The binder covered a patch of β-strands and loops on the zinc-finger domain of an actinomycete elongation factor G-binding protein. This surface mixes exposed hydrophobic side chains and open backbone edges with a rim of arginines and lysines.

Target sequence: MEPLSEKQIRSSFVNCTKGEAARLRLPSDFAGLPWEDLDFLGWVDPGAPLRAHLVLPRADGPVGITLRVPAVSRTSAVKSSLCQICLTGHASSGVTLLAAPLAGARGREGNTVGIYLCSDLACPLYVRGKRQPKLRSGRYEESLTLEERIARMEANLDAFAAKVTTG

Starting binder: GLKELLIEVVKDADIGASGSDKIKPKEVKELEKIAEKVLKENPDKKNKLAIAEEYIKELEKNGFFGGDKNAIEYAKLQAKFVLQ

Modelled complex:
């Protein structure tokens, strides 16, 4: 993706207040981001470890989505180990359940969209093999090219963003 | 047991539904009912992945996932990853 400025990022958010967008922290390594390897920007807020942010490039400008770790964790015999965006398999703790408030009045009423994501939100790097998940087990056969895996990741991300913006 | 595992795999896939990061009690009962049906029809539980795939297919027939092909794909892959 093309590099984004801090101003472009902060003005892109659709599911928080302007004040919240002004106060969120950018990635700690923002100056060194590998923009050429990113299809979207995702990071854990360095000042708020229970918050994360996504910024999707779009033809009409970037779309920012803020997420939080839900207050109540699910109790399960199985922990999710598969990212819903890029489908990278991770060892325990490599995938985090996150919730995005819906844009507009429904979000202000407390409605959210949940998603399991790579805990570091670095899906583009996993898809490219530039970052390796820990203890990748239960490998399934996948004949997709890199281009096809990127397209699938972008489609899953667009579907999630649509749920946040239209409900 | 296997029933619990099947239900948890599907709950993870359904989280993307709008309005909540929690599964409603009515949906849990329906998930359990269909899981019990599939397990009763497959008393030999040696091929857990095949049973999970049949469970996901049965849920799709009953309108789970709301036609969300991404949720269905995720459920199948999660089952494969967990049940191997």
């Amino acid at each position: 993706m093309e590099p984004l400025s801090e101003k472009q990022i902060r003005s892109s958010f659709v599911n928080c207040t302007k004040g919240e967008a002004a106060r969120l922290r950018l990635p700690s390594d923002f100056a060194g981001l590998p923009w050429e390897d990113l299809d979207f920007l995702g990071w854990v807020d360095p000042g708020a470890p229970l918050r994360a942010h996504l910024v999707l490039p779009r033809a009409d400008g970037p779309v920012g989505i803020t997420l939080r770790v839900p207050a109540v964790s699910r109790t399960s015999a199985v922990k999710s180990s598969l990212c819903q965006i890029c489908l990278t398999g991770h060892a325990s703790s490599g995938v985090t359940l996150l919730a995005a408030p819906l844009a507009g009045a429904r979000g202000r009423e407390g409605n959210t969209v949940g998603i399991y994501l790579c805990s570091d939100l670095a899906c583009p790097l996993y898809v490219r093999g530039k970052r390796q998940p820990k203890l990748r087990s239960g490998r399934y056969e996948e004949s997709l090219t890199l281009e096809e895996r990127i397209a699938r990741m972008e489609a899953n991300l667009d579907a999630f963003a649509a749920k946040v913006t239209t409900g | 047991g296997l029933k619990e595992l099947l239900i948890e795999v599907v709950k993870d896939a359904d989280i993307g539904a709008s309005g909540s990061d929690k599964i409603k009690p009515k949906e849990v009962k329906e998930l359990e009912k269909i899981a019990e049906k599939v397990l009763k029809e497959n008393p030999d539980k040696k091929n857990k992945l095949a049973i999970a795939e049949e469970y996901i297919k049965e849920l799709e027939k009953n309108g789970f996932f709301g036609g969300d092909k991404n949720a269905i794909e995720y459920a199948k892959l999660q089952a494969k990853f967990v049940l191997q």

Every structure and outcome here is a model's prediction, unverified by experiment.

At the start, the binder's first helix reached the target's Arg74, Val78 and Tyr116, while its fourth lay across the target's Ser81, Leu82 and Leu87. Each step was made on the best design so far and compared with it.

The predicted binding call for E8L was a loss. The binder's Glu8, in the first helix, had formed a salt bridge with the target's Arg74. Leucine cannot pair with that charge, which may be why the model could no longer place the binder reliably.

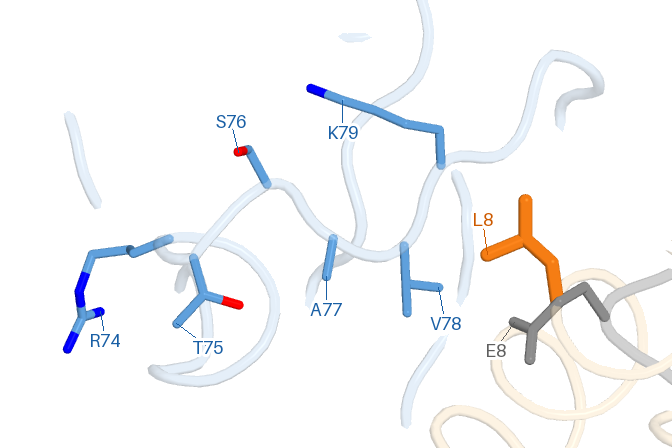
E8L near the target's Arg74 and Val78, with the old side chain gray, the new one orange and target residues blue. These views use one predicted model apiece and draw its polar contacts as dashes; a bond that most other predictions lack is treated as absent in the text.

Next came A17L+K22G+Y74F+F81W, predicted to reduce binding. No trustworthy complex emerged. In the binder's fourth helix, Tyr74 had hydrogen-bonded to the backbone of the target's Leu82, and Phe81 had rested on the target's Ser81 and Gly89. Losing the hydroxyl or enlarging the ring could have hurt, but neither was tested alone.

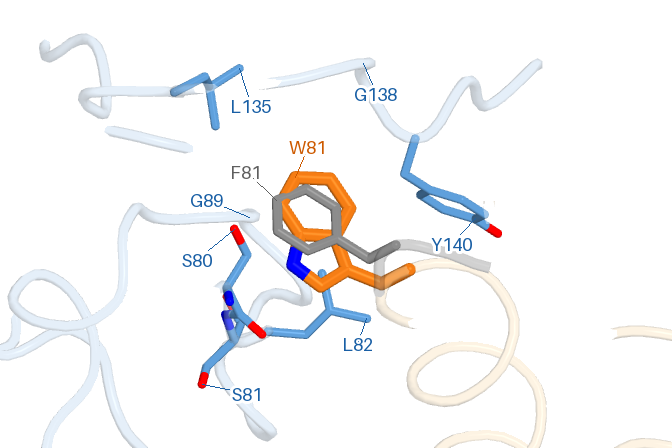
F81W beside the target's Ser81, Gly89 and Leu135.

For K11L+G19T+Y74W+K80E, the modelled strength of binding held about level. Tryptophan also carries a hydrogen-bond donor, and the binder's Trp74 kept the bond to the target's Leu82 backbone while packing against Gln84 and Tyr116. The binder's Leu11 leaned on the target's Arg74, but contacts with the target's Gly114 and Lys163 were lost, so the changes may have offset one another.

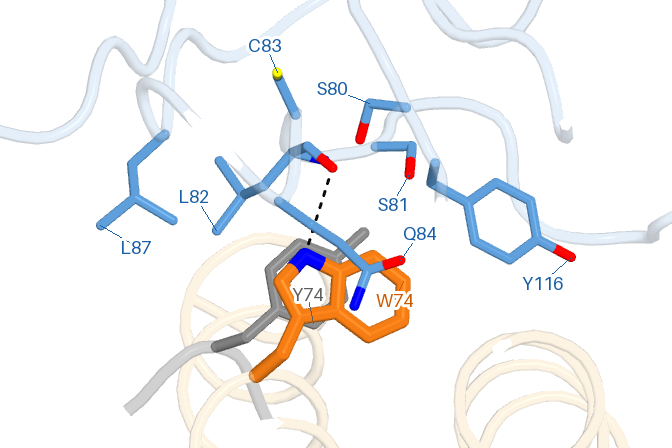
Y74W among the target's Leu82, Gln84 and Tyr116.

The computed call for E8Q+D21N+N70P+K80M was a loss, and the binder's placement became uncertain. Glutamine removed the charge that had paired with the target's Arg74, echoing E8L. Proline could also have disturbed the fourth helix, so the cause remained open.

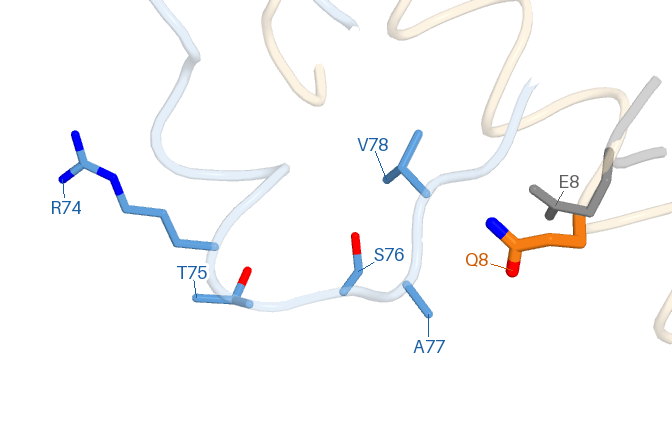
E8Q near the target's Arg74 and Ser76.

The following step, D12T+A13H+Y74K+F81L, was expected to weaken binding. Again there was no dependable pose. The swaps removed both interface rings of the fourth helix, along with the binder's Asp12, which had bonded to the target's Arg74 and Tyr116. Any of these losses might have mattered.

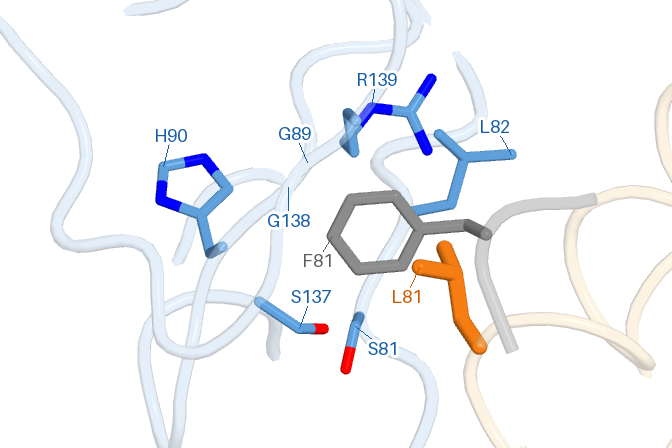
F81L beside the target's Ser81, Leu82 and Gly89.

With K11E, predicted affinity stayed much the same. The binder's Lys11 had only grazed the target's Arg74, whereas glutamate formed a salt bridge with it. Exposed ion pairs often gain little over contact with water, and the binder's Val82 also lost its packing on the target's Val78.

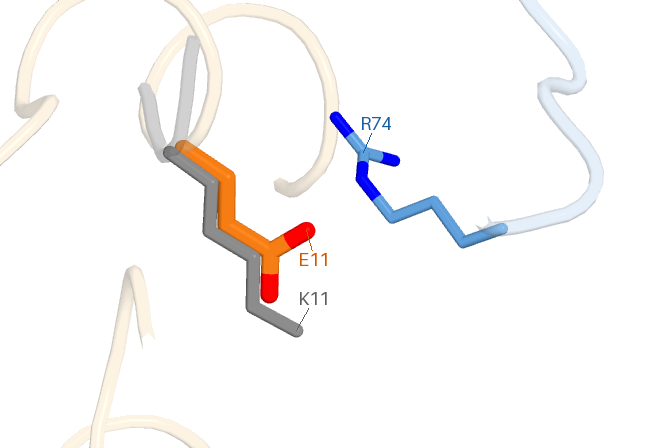
K11E facing the target's Arg74.

The modelled verdict on N70S+V82F was a loss, with no reliable docking. The binder's Asn70 had been peripheral, but its Val82 had sat against the target's Val78, where a phenyl ring may have been too bulky. The starting sequence remained the best design so far.

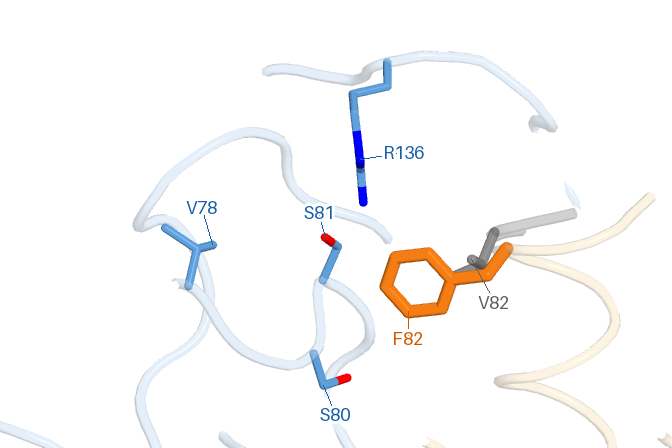
V82F near the target's Val78 and Ser80.

Then came D12R+S18T, predicted to enhance binding. The binder's Arg12 gave up aspartate's salt bridge with the target's Arg74 and its hydrogen bond to Tyr116, but still packed on that ring and reached the target's Ser76 and Ser81 with new hydrogen bonds. The binder's Glu8 also left Arg74, settling against the target's Val78. Thr18 made no lasting contact, which makes the long arginine the likelier contributor, though it was never tested alone. Both swaps were carried forward.

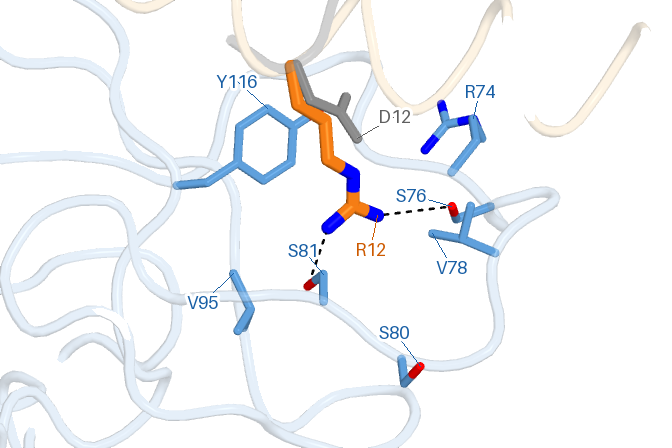
D12R among the target's Ser76, Ser81 and Tyr116.

For L5I, the computed strength of binding grew. The binder's Leu5, early in the first helix, had packed on the target's Val78, yet isoleucine only brushed Ala77 and Val78. The contacts did not explain the gain. The swap was kept.

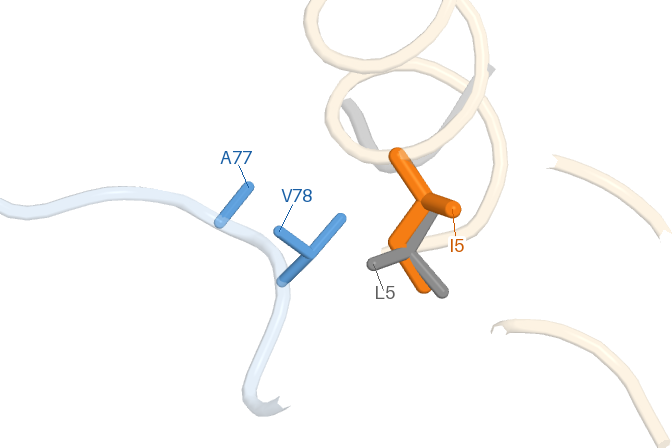
L5I beside the target's Ala77 and Val78.

The predicted call for I5V+E8F+A17K+L77V was a loss. The binder's Val77 packed more closely than leucine had on the target's Leu82, Leu87 and Tyr140. However, binder positions 5 and 8 both lost touch with the target's Val78, and Arg12 lost its bond to Ser76. A looser first helix may have outweighed the closer fourth.

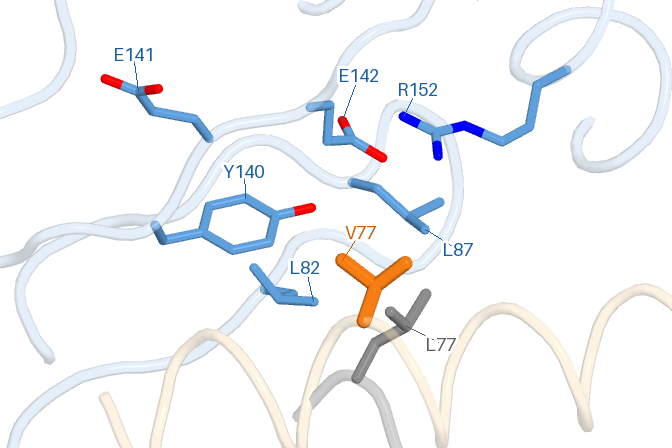
L77V near the target's Leu82, Leu87 and Tyr140.

G16V followed and did little to predicted binding. In the first helix, valine added packing on the target's Gln84 and preserved glycine's backbone bond to Lys163. Meanwhile the binder's Arg12 lost its backbone bond to Gln84, perhaps an even trade. The swap was set aside.

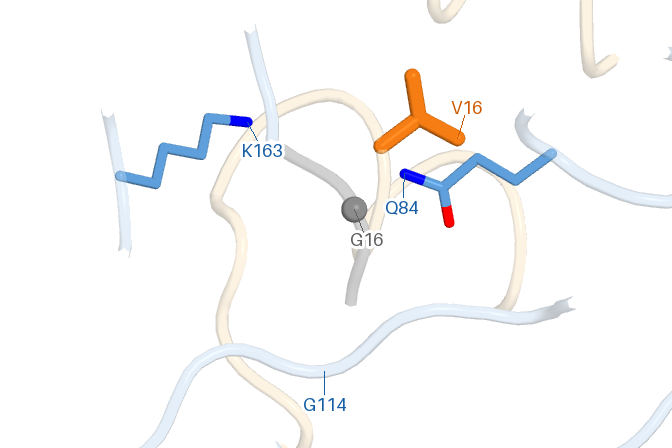
G16V between the target's Gln84 and Lys163.

With E8I, modelled binding weakened. Isoleucine packed on the target's Val78 just as glutamate had, and contacts were even gained elsewhere, so they offered no explanation. Glutamate's charge may have suited this basic rim even without a direct salt bridge, consistent with the other replacements tried there.

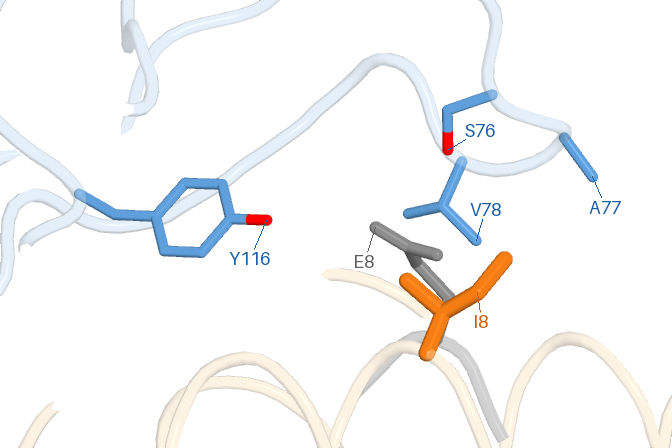
E8I beside the target's Ala77 and Val78.

The computed call for V82I was a gain. At the end of the fourth helix, isoleucine still packed on the target's Val78, and the binder's Ile5 now did so too. One extra carbon probably filled out this small hydrophobic cluster without a ring's bulk. This became the best design so far.

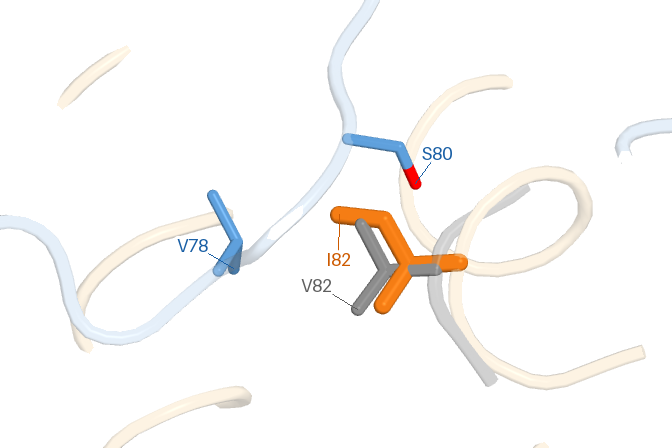
V82I against the target's Val78 and Ser80.

Next was G19S, predicted to reduce binding. The binder's Gly19, in the loop after the first helix, had lightly touched the target's Thr112 and Val113. Serine made no lasting contact, and the nearby Asp21 lost its hold on the target's Ala99 and Thr112. Glycine's flexibility may have helped this loop fit, although threonine had been tolerated among other swaps in an earlier design.

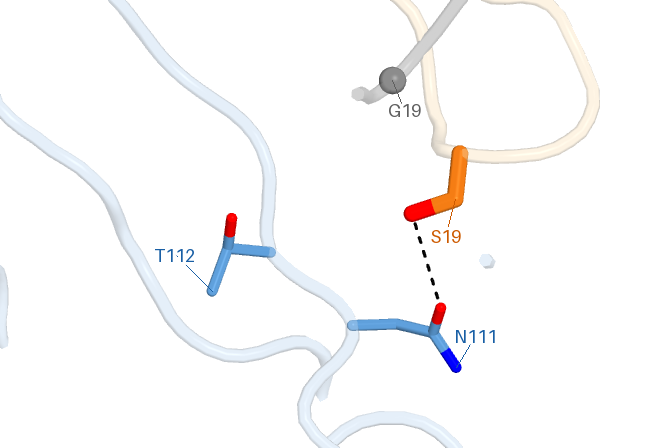
G19S near the target's Asn111 and Thr112, with the old binder laid onto the new pose.

For E4D+I5L+Q78Y+I82V, the expected strength of binding fell sharply. This step reversed both isoleucine gains, and the binder's Leu5 and Val82 only skimmed the target's Val78. The binder's Tyr78 bonded to the backbone of the target's Ser80, where glutamine had bonded to that of Leu82. The loosened cluster around Val78 was a plausible cause, though not an isolated one.

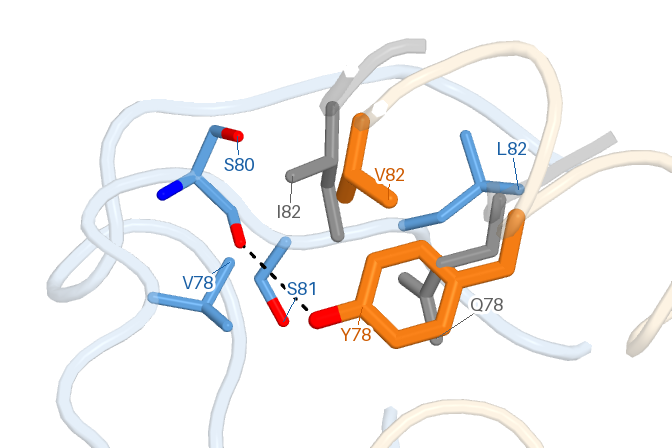
Q78Y and I82V near the target's Val78, Ser80 and Leu82.

The predicted call for L77I+Q78Y was little change. The binder's Ile77 packed on the target's Leu82 and Tyr140, and Tyr78 again bonded to the Ser80 backbone. Against that, the binder's Asp68 lost its salt bridge with the target's Lys163, and Phe81 slipped off Ser81. Tyrosine was tolerated here, suggesting that it had not caused the previous drop by itself. Neither swap was kept.

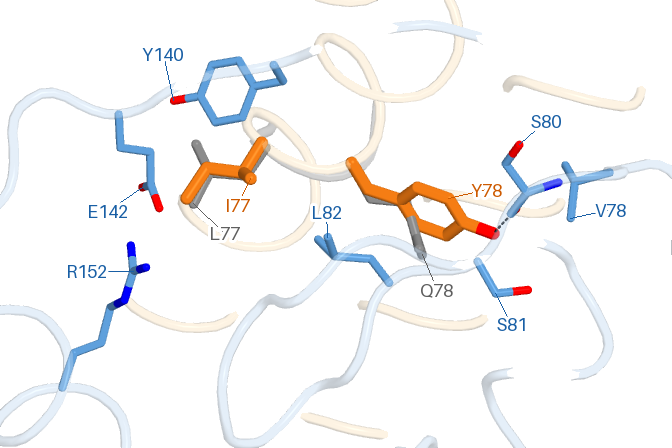
Q78Y and L77I near the target's Ser80, Leu82 and Tyr140.

Then came I15V+G16V+D21I+Q78N, predicted to enhance binding. The binder's Asp21 had touched the target's Ala99 and bonded to Thr112, whereas Ile21 packed on Pro70 and Leu97, nonpolar partners well suited to it. The binder's Gly19 gained a backbone-to-backbone bond with the target's Gly114. Val15 kept isoleucine's packing on the target's Gly114 and Tyr116, Val16 met Gln84, and Asn78 kept glutamine's bond to the Leu82 backbone. The bonds to the target's Lys163 were lost. G16V alone had been neutral, and no single swap could be credited. All four were kept.

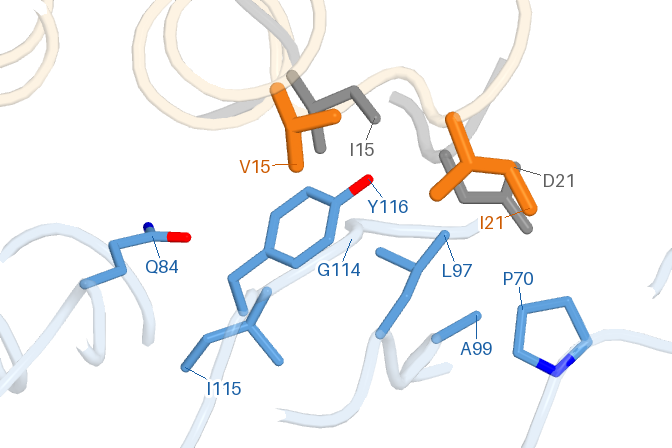
D21I and I15V near the target's Pro70, Leu97, Gly114 and Tyr116.

That design was the best overall, with a confidently modelled interface and far better predicted binding than the start. It carried L5I+D12R+I15V+G16V+S18T+D21I+Q78N+V82I.

Final binder: GLKEILIEVVKRADVVATGSIKIKPKEVKELEKIAEKVLKENPDKKNKLAIAEEYIKELEKNGFFGGDKNAIEYAKLNAKFILQ

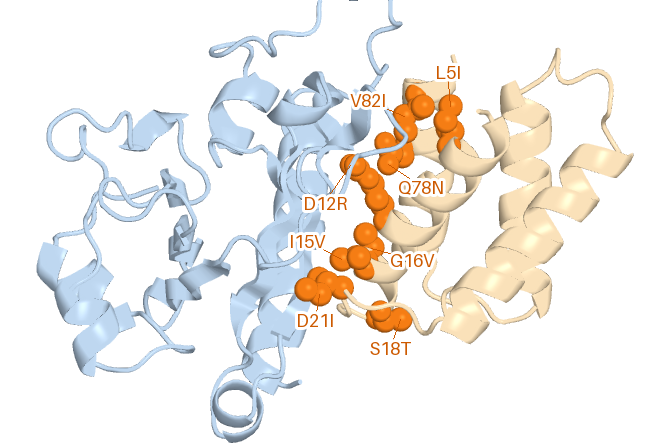
The final complex, with the target pale blue, the binder pale orange and side chains that differ from the start as orange spheres.

Against this target, the predictions favor isoleucines at binder positions 5 and 82 around the target's Val78, with glutamate retained at 8. They favor a long hydrogen-bond donor, arginine, at 12 to reach the target's Ser76 and Ser81. The best design also had compact hydrophobic residues at 15, 16 and 21, covering the target's Tyr116, Gln84 and Leu97, and glycine at 19, although most of these were chosen as a group.

Along the fourth helix, the predictions favor a ring with a donor at 74 and a small amide at 78, both bonding to the target's Leu82 backbone, with an aliphatic residue at 77 and phenylalanine at 81. They argue against hydrophobic replacements at 8, serine at 19 and, less certainly, a ring at 82. An added salt bridge to the target's Arg74 brought no predicted benefit, while close nonpolar packing and well-placed hydrogen bonds carried the final modelled interface.